Seventeen questions about a nanobody interface

Wait title hints at the number of trials. 

Hmm

Mutating a nanobody against a beta flower domain

The target is a 4-fold beta flower domain-containing protein from Chloroflexota, or possibly one domain of it.

Target sequence: MKPIYSTNGEWVALIREGHLYDTRGDWIGWLEGRDIYTRDGEYAGFLSHDGRILHERVRRQRPRRPAPPTPPRIRPPSKVPLAPLFAEQPWNLVDVFEEAPEVFKYISDLRPDWEE

Starting nanobody: QVQLQESGGGSVQAGGSLTLSCAASGYTSGINRMGWFRQAPGKENEGVAAIKFDDGSTTYADSVKGRFTISRDNAKDTVYLRMNSLKPEDTAIYYCASEVRDRKRGYSKSYWGQGTQVTVSS

Here is the predicted structure of the unmutated complex.
């Protein structure tokens, strides 16, 4: 399992075998190469080389992708390594878990009012 | 609604100068950063310049360092991009963007304008 951190160092997700999970082990999306899609097949961003999930500040429309079969839930680790110190990304990129984590509609602890 | 209004685009010969401006309005929380990105036909978006509102620090793409200067008017939520020594490679649609703090969630949200065309002929 690979822990995913937001730019401020918070543990926000996990990657296992090409699937993205929240910190409680619920499936929230998947990867095609470095591209990340939501459970609904919407493009959410990409996995950067430094291990963040980023997207373009001004999104271009991307085709929807057919979702893979739903993987089973996972048991998340009880602790994760310390986050790396992240450099500031280029201005045209933003951290998805800092800007709009609600795009992953199925994150277990999201508040309903994030969509406004 | 947060709104960004860009102005100052146009056509200029290589070596010339232009200044773009962007005014922000309609926000309910403080602005963290404002800046510019650009898109040329067939190319991906490139972040050009940004300025942080808390300390005034600036960042620039390597392709524009030394030629472009971003600044803001502290009394207004307006930023400027002064573009000197323009090259044909600078031809693009330039978009202003702002990063606004969401106080309820502790997250930031991005807003952007409609873009303004800059054309540099050789």
């Amino acid at each position: 399992m690979k822990p995913i951190y937001s730019t401020n160092g918070e543990w926000v997700a996990l990657i296992r075998e090409g699937h993205l999970y929240d910190t409680r082990g619920d499936w929230i999306g998947w990867l095609e190469g470095r591209d990340i899609y939501t459970r609904d097949g919407e493009y959410a961003g990409f996995l950067s080389h430094d291990g963040r999930i980023l997207h373009e500040r001004v999104r271009r429309q991307r085709p929807r992708r057919p979702a893979p079969p739903t993987p089973p839930r996972i048991r998340p680790p009880s602790k994760v390594p310390l986050a790396p110190l992240f450099a500031e990304q280029p201005w045209n990129l933003v951290d998805v878990f800092e800007e709009a984590p609600e795009v992953f509609k199925y994150i277990s602890d999201l508040r309903p009012d994030w969509e406004e | 609604q947060v709104q960004l209004q860009e102005s100052g685009g146009g056509s200029v010969q290589a070596g010339g100068s232009l200044t773009l401006s962007c005014a922000a309005s309609g926000y309910t929380s403080g602005i963290n950063r404002m800046g510019w990105f650009r898109q040329a036909p067939g190319k991906e978006n490139e972040g050009v310049a940004a300025i942080k509102f808390d300390d005034g620090s600036t960042t620039y793409a390597d392709s524009v360092k030394g030629r472009f200067t971003i600044s803001r008017d502290n009394a207004k939520d307006t930023v400027y991009l002064r573009m000197n020594s323009l090259k044909p490679e600078d031809t693009a649609i330039y978009y202003c963007a702002s990063e606004v703090r969401d106080r309820k969630r502790g997250y930031s949200k991005s807003y952007w304008g409609q873009g303004t065309q800059v054309t540099v002929s050789s």

The site of interest includes target loops around R57 and from E88 to N92, and an acidic helical stretch around E98 to E102. Each chain is numbered sequentially, without an antibody numbering scheme. All structures here, and all verdicts on whether binding rises, falls or holds, are computed rather than measured.

Each round mutates the baseline, the best binder so far. We begin with a nanobody that the model cannot place on the target with confidence.

Is R33->K with G35->F, both in CDR1, a gain-of-affinity change? Prediction: no, it reduces affinity. One mutation keeps a positive charge and the other puts a ring where there was no side chain. Neither design docks convincingly, so contacts cannot explain the drop.

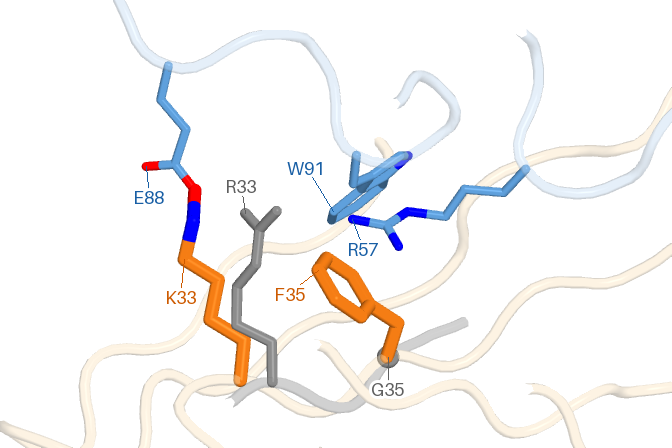
R33->K and G35->F near target R57, E88 and W91, with old side chains gray, new ones orange and target residues blue. Throughout, dashed lines are the polar contacts of just the one model drawn; the description keeps to bonds found in a majority of the models.

Is binding lower or higher after R33->Y in CDR1 and S108->E in CDR3? Prediction: lower. The binder loses a positive charge and gains a negative one, perhaps a poor trade near an acidic site, but its placement remains uncertain.

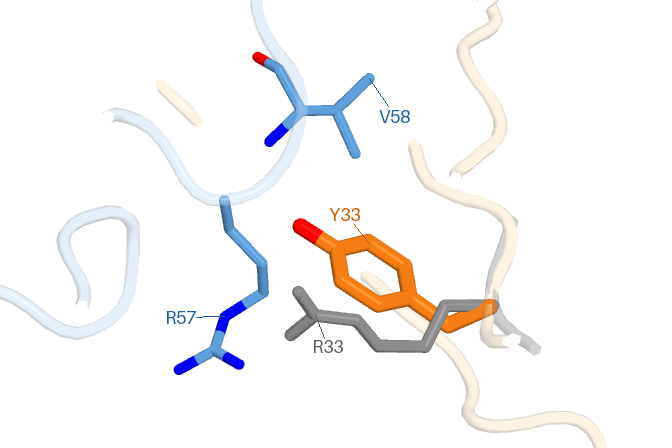
R33->Y near target R57 and V58, with the old binder laid onto the new pose.

Would you rate R33->F, with A50->Q in CDR2, as positive, negative or null for affinity? Prediction: negative, most likely. Again there are no dependable contacts to read. Every replacement of binder R33 so far has lost, though always alongside another mutation.

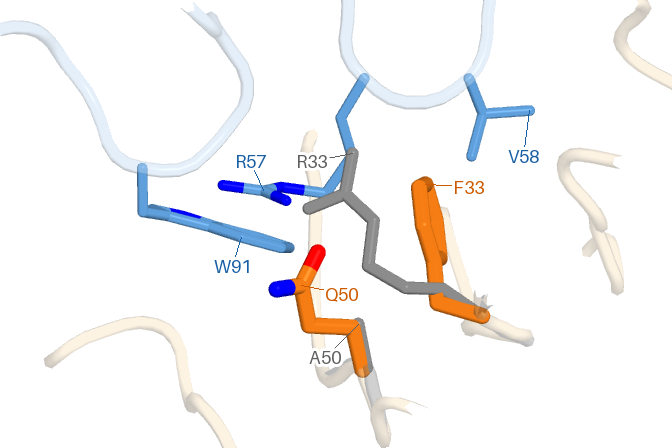
R33->F and A50->Q near target R57, V58 and W91, with the old binder laid onto the new pose.

Is the variant with K104->L and S110->A in CDR3 a stronger binder? Prediction: no, it is weaker. Making the loop more hydrophobic yields no settled binding mode, and the cause of the loss is unclear.

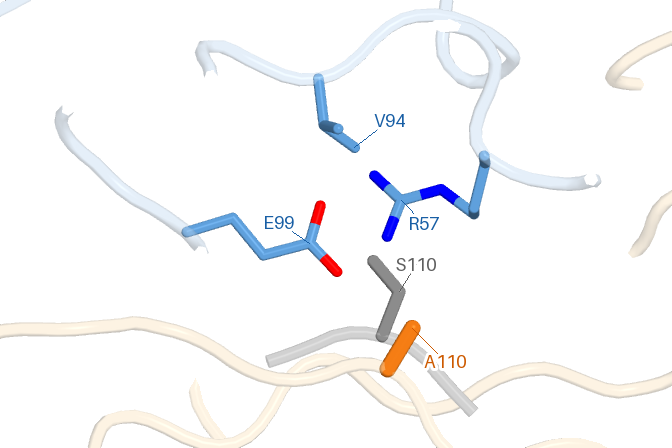
S110->A near target R57, V94 and E99.

True or false: K52->R in CDR2, with Y107->R and S108->K in CDR3, weakens the binder. Prediction: false, it becomes stronger. A credible complex now appears. Binder R52 forms a salt bridge with target E88, while binder R107 rests against target E98 and P101 and pairs with target E102. Binder K108 only grazes target E98 and E99. Positive charge plausibly suits these glutamates, though no single mutation can claim the gain. All three enter the baseline.

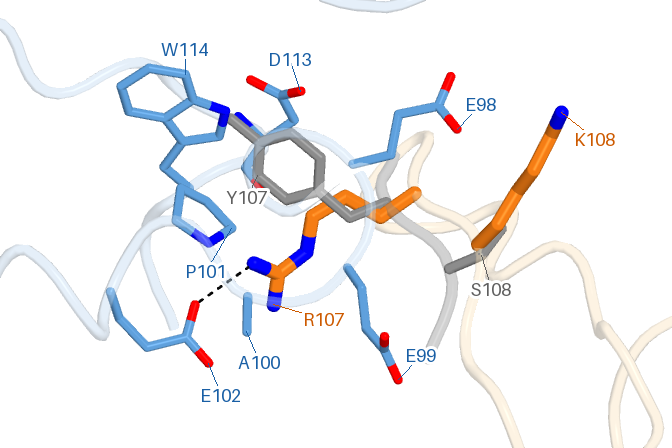
Y107->R and S108->K with target E98 to E102, D113 and W114.

Does G35->E with K108->R bring a gain of affinity? Prediction: no, it reduces affinity sharply. The complex is no longer reliably placed. Binder G35 lies just within reach of target W91, so a glutamate may crowd that ring, although the change from the lightly engaged binder K108 could also contribute.

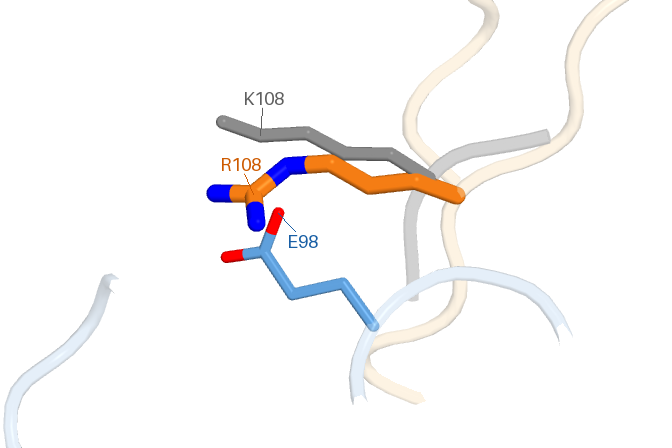
K108->R near target E98, with the variant laid onto the earlier design's pose.

Is binding lower or higher after G106->K and K108->V in CDR3? Prediction: much higher. Binder V108 sits against target E98 and makes a backbone-to-backbone hydrogen bond with it, which the lysine did not. Binder K106 brushes target N8, E10 and E98, where glycine had no lasting contact. Framework F37 of the binder also settles against target R57, W91 and N92. Binder R107 loses its packing on target E98, and binder S110 its hydrogen bond to target E99. A shorter residue at 108 may let the binder seat better. Both mutations are kept.

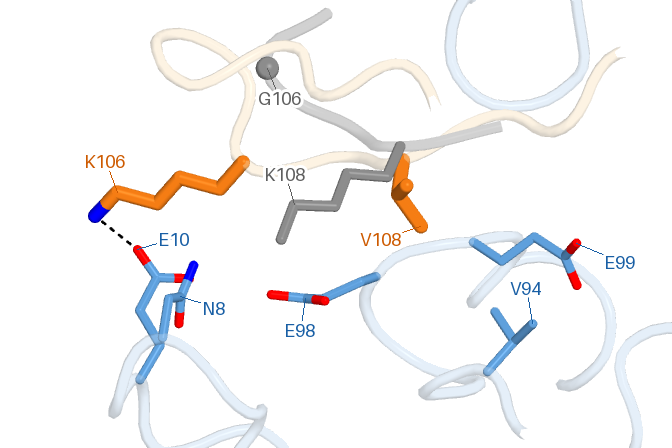
K108->V and G106->K with target N8, E10, V94, E98 and E99.

Positive, negative or null for affinity: A50->D with S110->P? Prediction: most likely strongly negative. In the baseline, binder A50 lies against target W91 and binder S110 hydrogen-bonds to target R57. Aspartate brings charge to a nonpolar contact and proline lacks the hydroxyl, so either could explain why the docking becomes uncertain.

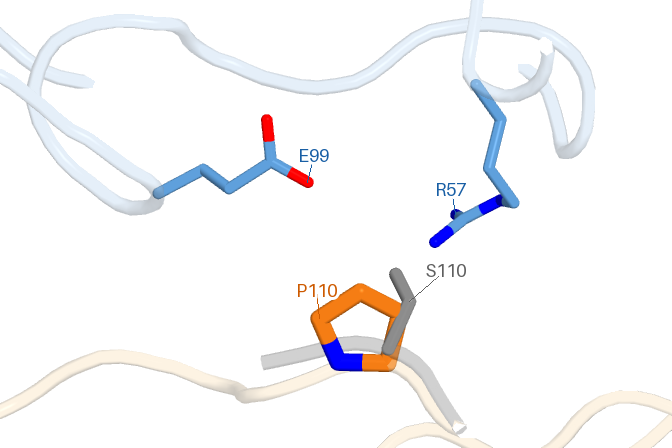
S110->P near target R57 and E99, with the variant laid onto the earlier design's pose.

Is the variant with R33->N, G35->D and R107->S a stronger binder? Prediction: no, it is far weaker. Binder R33 packs against target E88 and W91, forms a salt bridge with that glutamate and hydrogen-bonds to the target Q89 backbone. Binder R107 pairs with target E102, lies against target P101 and W114, and bonds to nearby target backbone. Shorter, neutral replacements probably cannot do this work, and aspartate adds charge beside target W91. No clear binding mode survives.

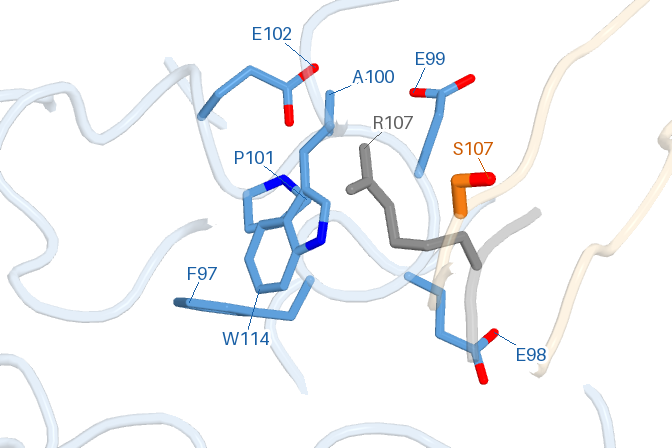
R107->S with target F97 to E102 and W114, with the variant laid onto the earlier design's pose.

True or false: A50->G with S110->H makes a weaker binder. Prediction: true, much weaker. Glycine removes the methyl group touching target W91, and histidine may fit poorly where serine bonds to target R57. The model cannot place the variant securely, so both explanations are tentative.

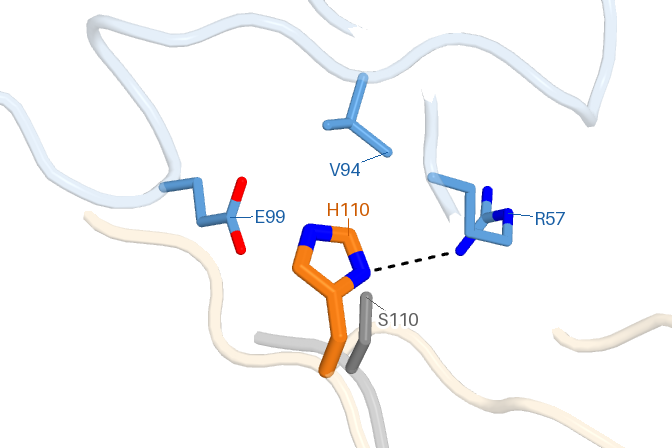
S110->H near target R57, V94 and E99.

Is S57->A in CDR2, with S110->D, a gain-of-affinity change? Prediction: yes, affinity improves. Binder D110 replaces serine's hydrogen bond to target R57 with a salt bridge and packing, at the price of sitting near the like-charged target E99. Binder position 57 has no consistent target contact before or after, so aspartate is the likelier contributor, though it is not tested alone. Both join the baseline.

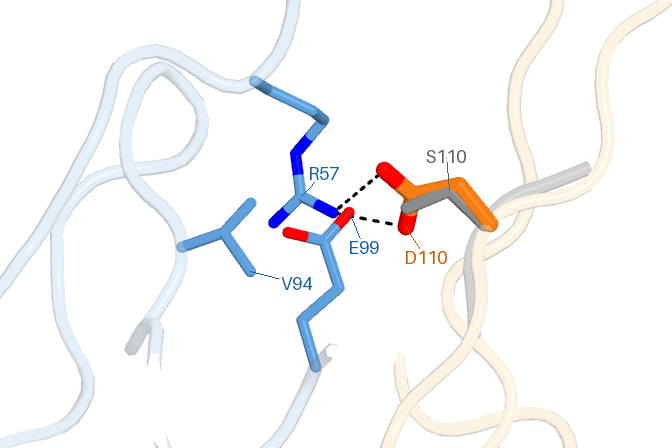
S110->D with target R57, V94 and E99.

Is binding lower or higher after R33->Y and G35->R? Prediction: far lower. Tyrosine cannot keep binder R33's salt bridge to target E88, and arginine adds bulk where glycine skims target W91. Either could account for the loss of a well-defined complex.

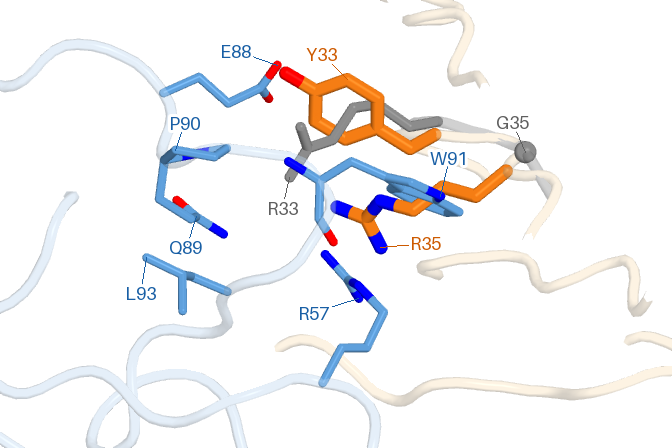
R33->Y and G35->R with target R57, E88 to W91 and L93, with the variant laid onto the earlier design's pose.

How would you rate G35->D with K106->N for affinity? Prediction: strongly negative, most likely. The binder moves to a different pose. Its D35 pairs with target R73 instead of lying by target W91, and its N106 loses the lysine's faint contacts. A new salt bridge is little comfort if the original fit is gone.

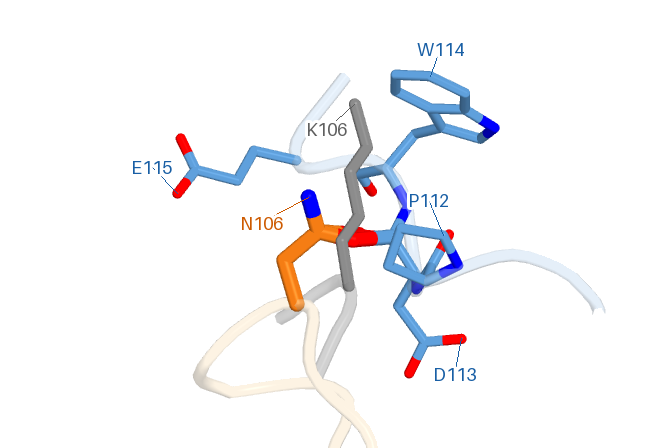
K106->N near target P112 to E115, with the old binder laid onto the new pose.

Do R52->T in CDR2 and R101->Y and R105->L in CDR3 give a stronger binder? Prediction: no, a much weaker one, with no trustworthy placement. Binder R52 and R101 had salt bridges to target E88 and E98 respectively, while binder R105 had no regular partner. Removing so much positive charge from an acidic interface is a plausible cause.

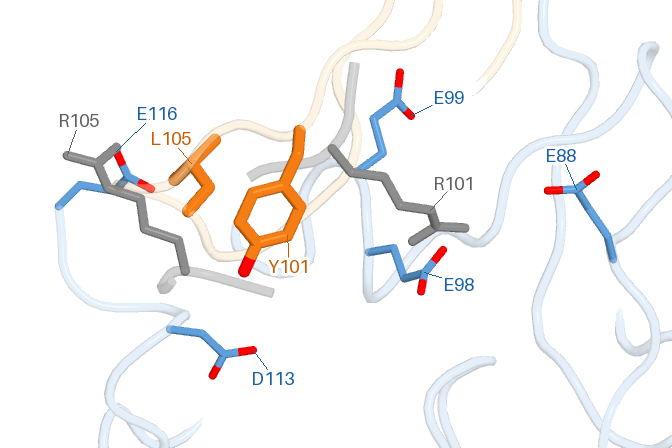
R101->Y and R105->L near target E88, E98, E99, D113 and E116, with the variant laid onto the earlier design's pose.

True or false: K106->G, R107->Y and D110->S together weaken the binder. Prediction: true, and by a wide margin. Binder Y107 packs against target E98 and P101 but loses the salt bridge to target E102. Binder S110 hydrogen-bonds to target R57 and E99, giving up the charge pair with that arginine. Binder G106 makes no stable contact, and binder V108 stops packing on target E99. The missing salt bridges are the natural suspects.

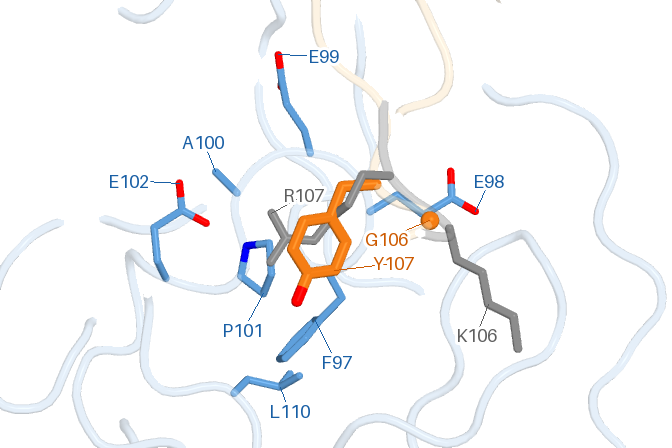
R107->Y and K106->G with target F97 to E102 and L110.

Is K106->G with V108->S a gain-of-affinity change? Prediction: no, affinity is about unchanged. Binder S108 loses valine's packing on target E98 and E99 but keeps the backbone hydrogen bond to target E98. Binder G106, like the lysine, only skims the target. That backbone bond may matter more than either side chain, and the previous round's loss now points more toward positions 107 and 110. The baseline stays.

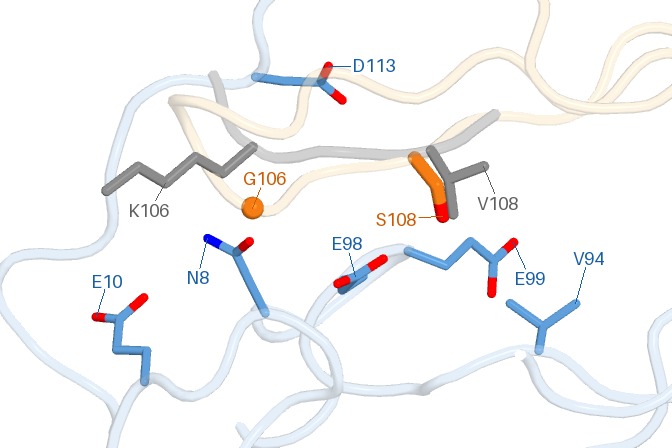
V108->S and K106->G with target N8, E10, V94, E98, E99 and D113.

Is binding lower or higher after T59->Q in CDR2 and R101->K and R105->N in CDR3? Prediction: neither, essentially the same. Where threonine only grazed target W91, binder Q59 bonds to its backbone and packs against target P90. However, binder K101 loses the salt bridge to target E98, and binder V108 its packing on target E99. Binder position 105 stays unengaged. Gains and losses may cancel, and the baseline stands.

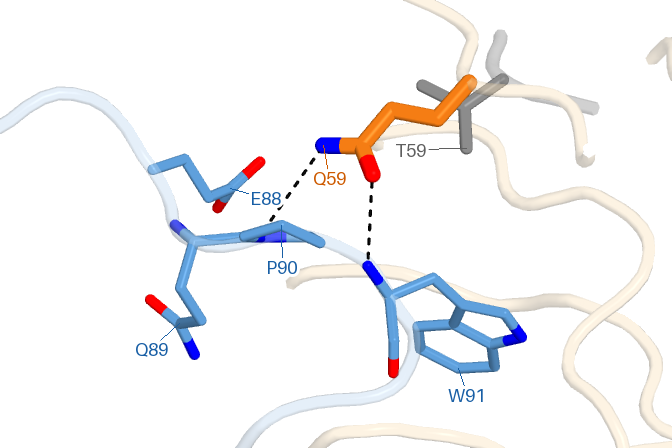
T59->Q with target E88, Q89, P90 and W91.

The best design overall carries K52->R, S57->A, G106->K, Y107->R, S108->V and S110->D. It is predicted to bind far better than the start, with a confidently modelled interface.

Final nanobody: QVQLQESGGGSVQAGGSLTLSCAASGYTSGINRMGWFRQAPGKENEGVAAIRFDDGATTYADSVKGRFTISRDNAKDTVYLRMNSLKPEDTAIYYCASEVRDRKRKRVKDYWGQGTQVTVSS

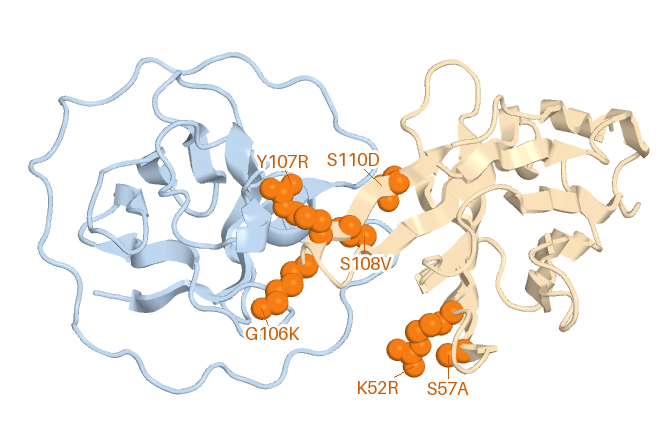
The final complex, with the target pale blue, the binder pale orange and side chains that differ from the start as orange spheres.

So what does this target want? The predictions favor arginines facing its glutamates: binder R33 and R52 at target E88, binder R107 at target E102 and, perhaps less critically, binder R101 at target E98. Target R57 calls for the opposite charge, supplied by binder D110 and E99.

Around target W91, the predictions favor small residues, binder G35 and A50, with binder framework F37 and W112 packing against target R57 and V58. At binder 108, a compact valine or serine keeps the backbone bond to target E98, while binder 106 appears more forgiving.

The changes to avoid are bulk or charge at binder 35, replacing binder A50, stripping the interface arginines, and proline or histidine at binder 110. Each was tested only alongside other mutations, so these cautions are inferences from the computed outcomes.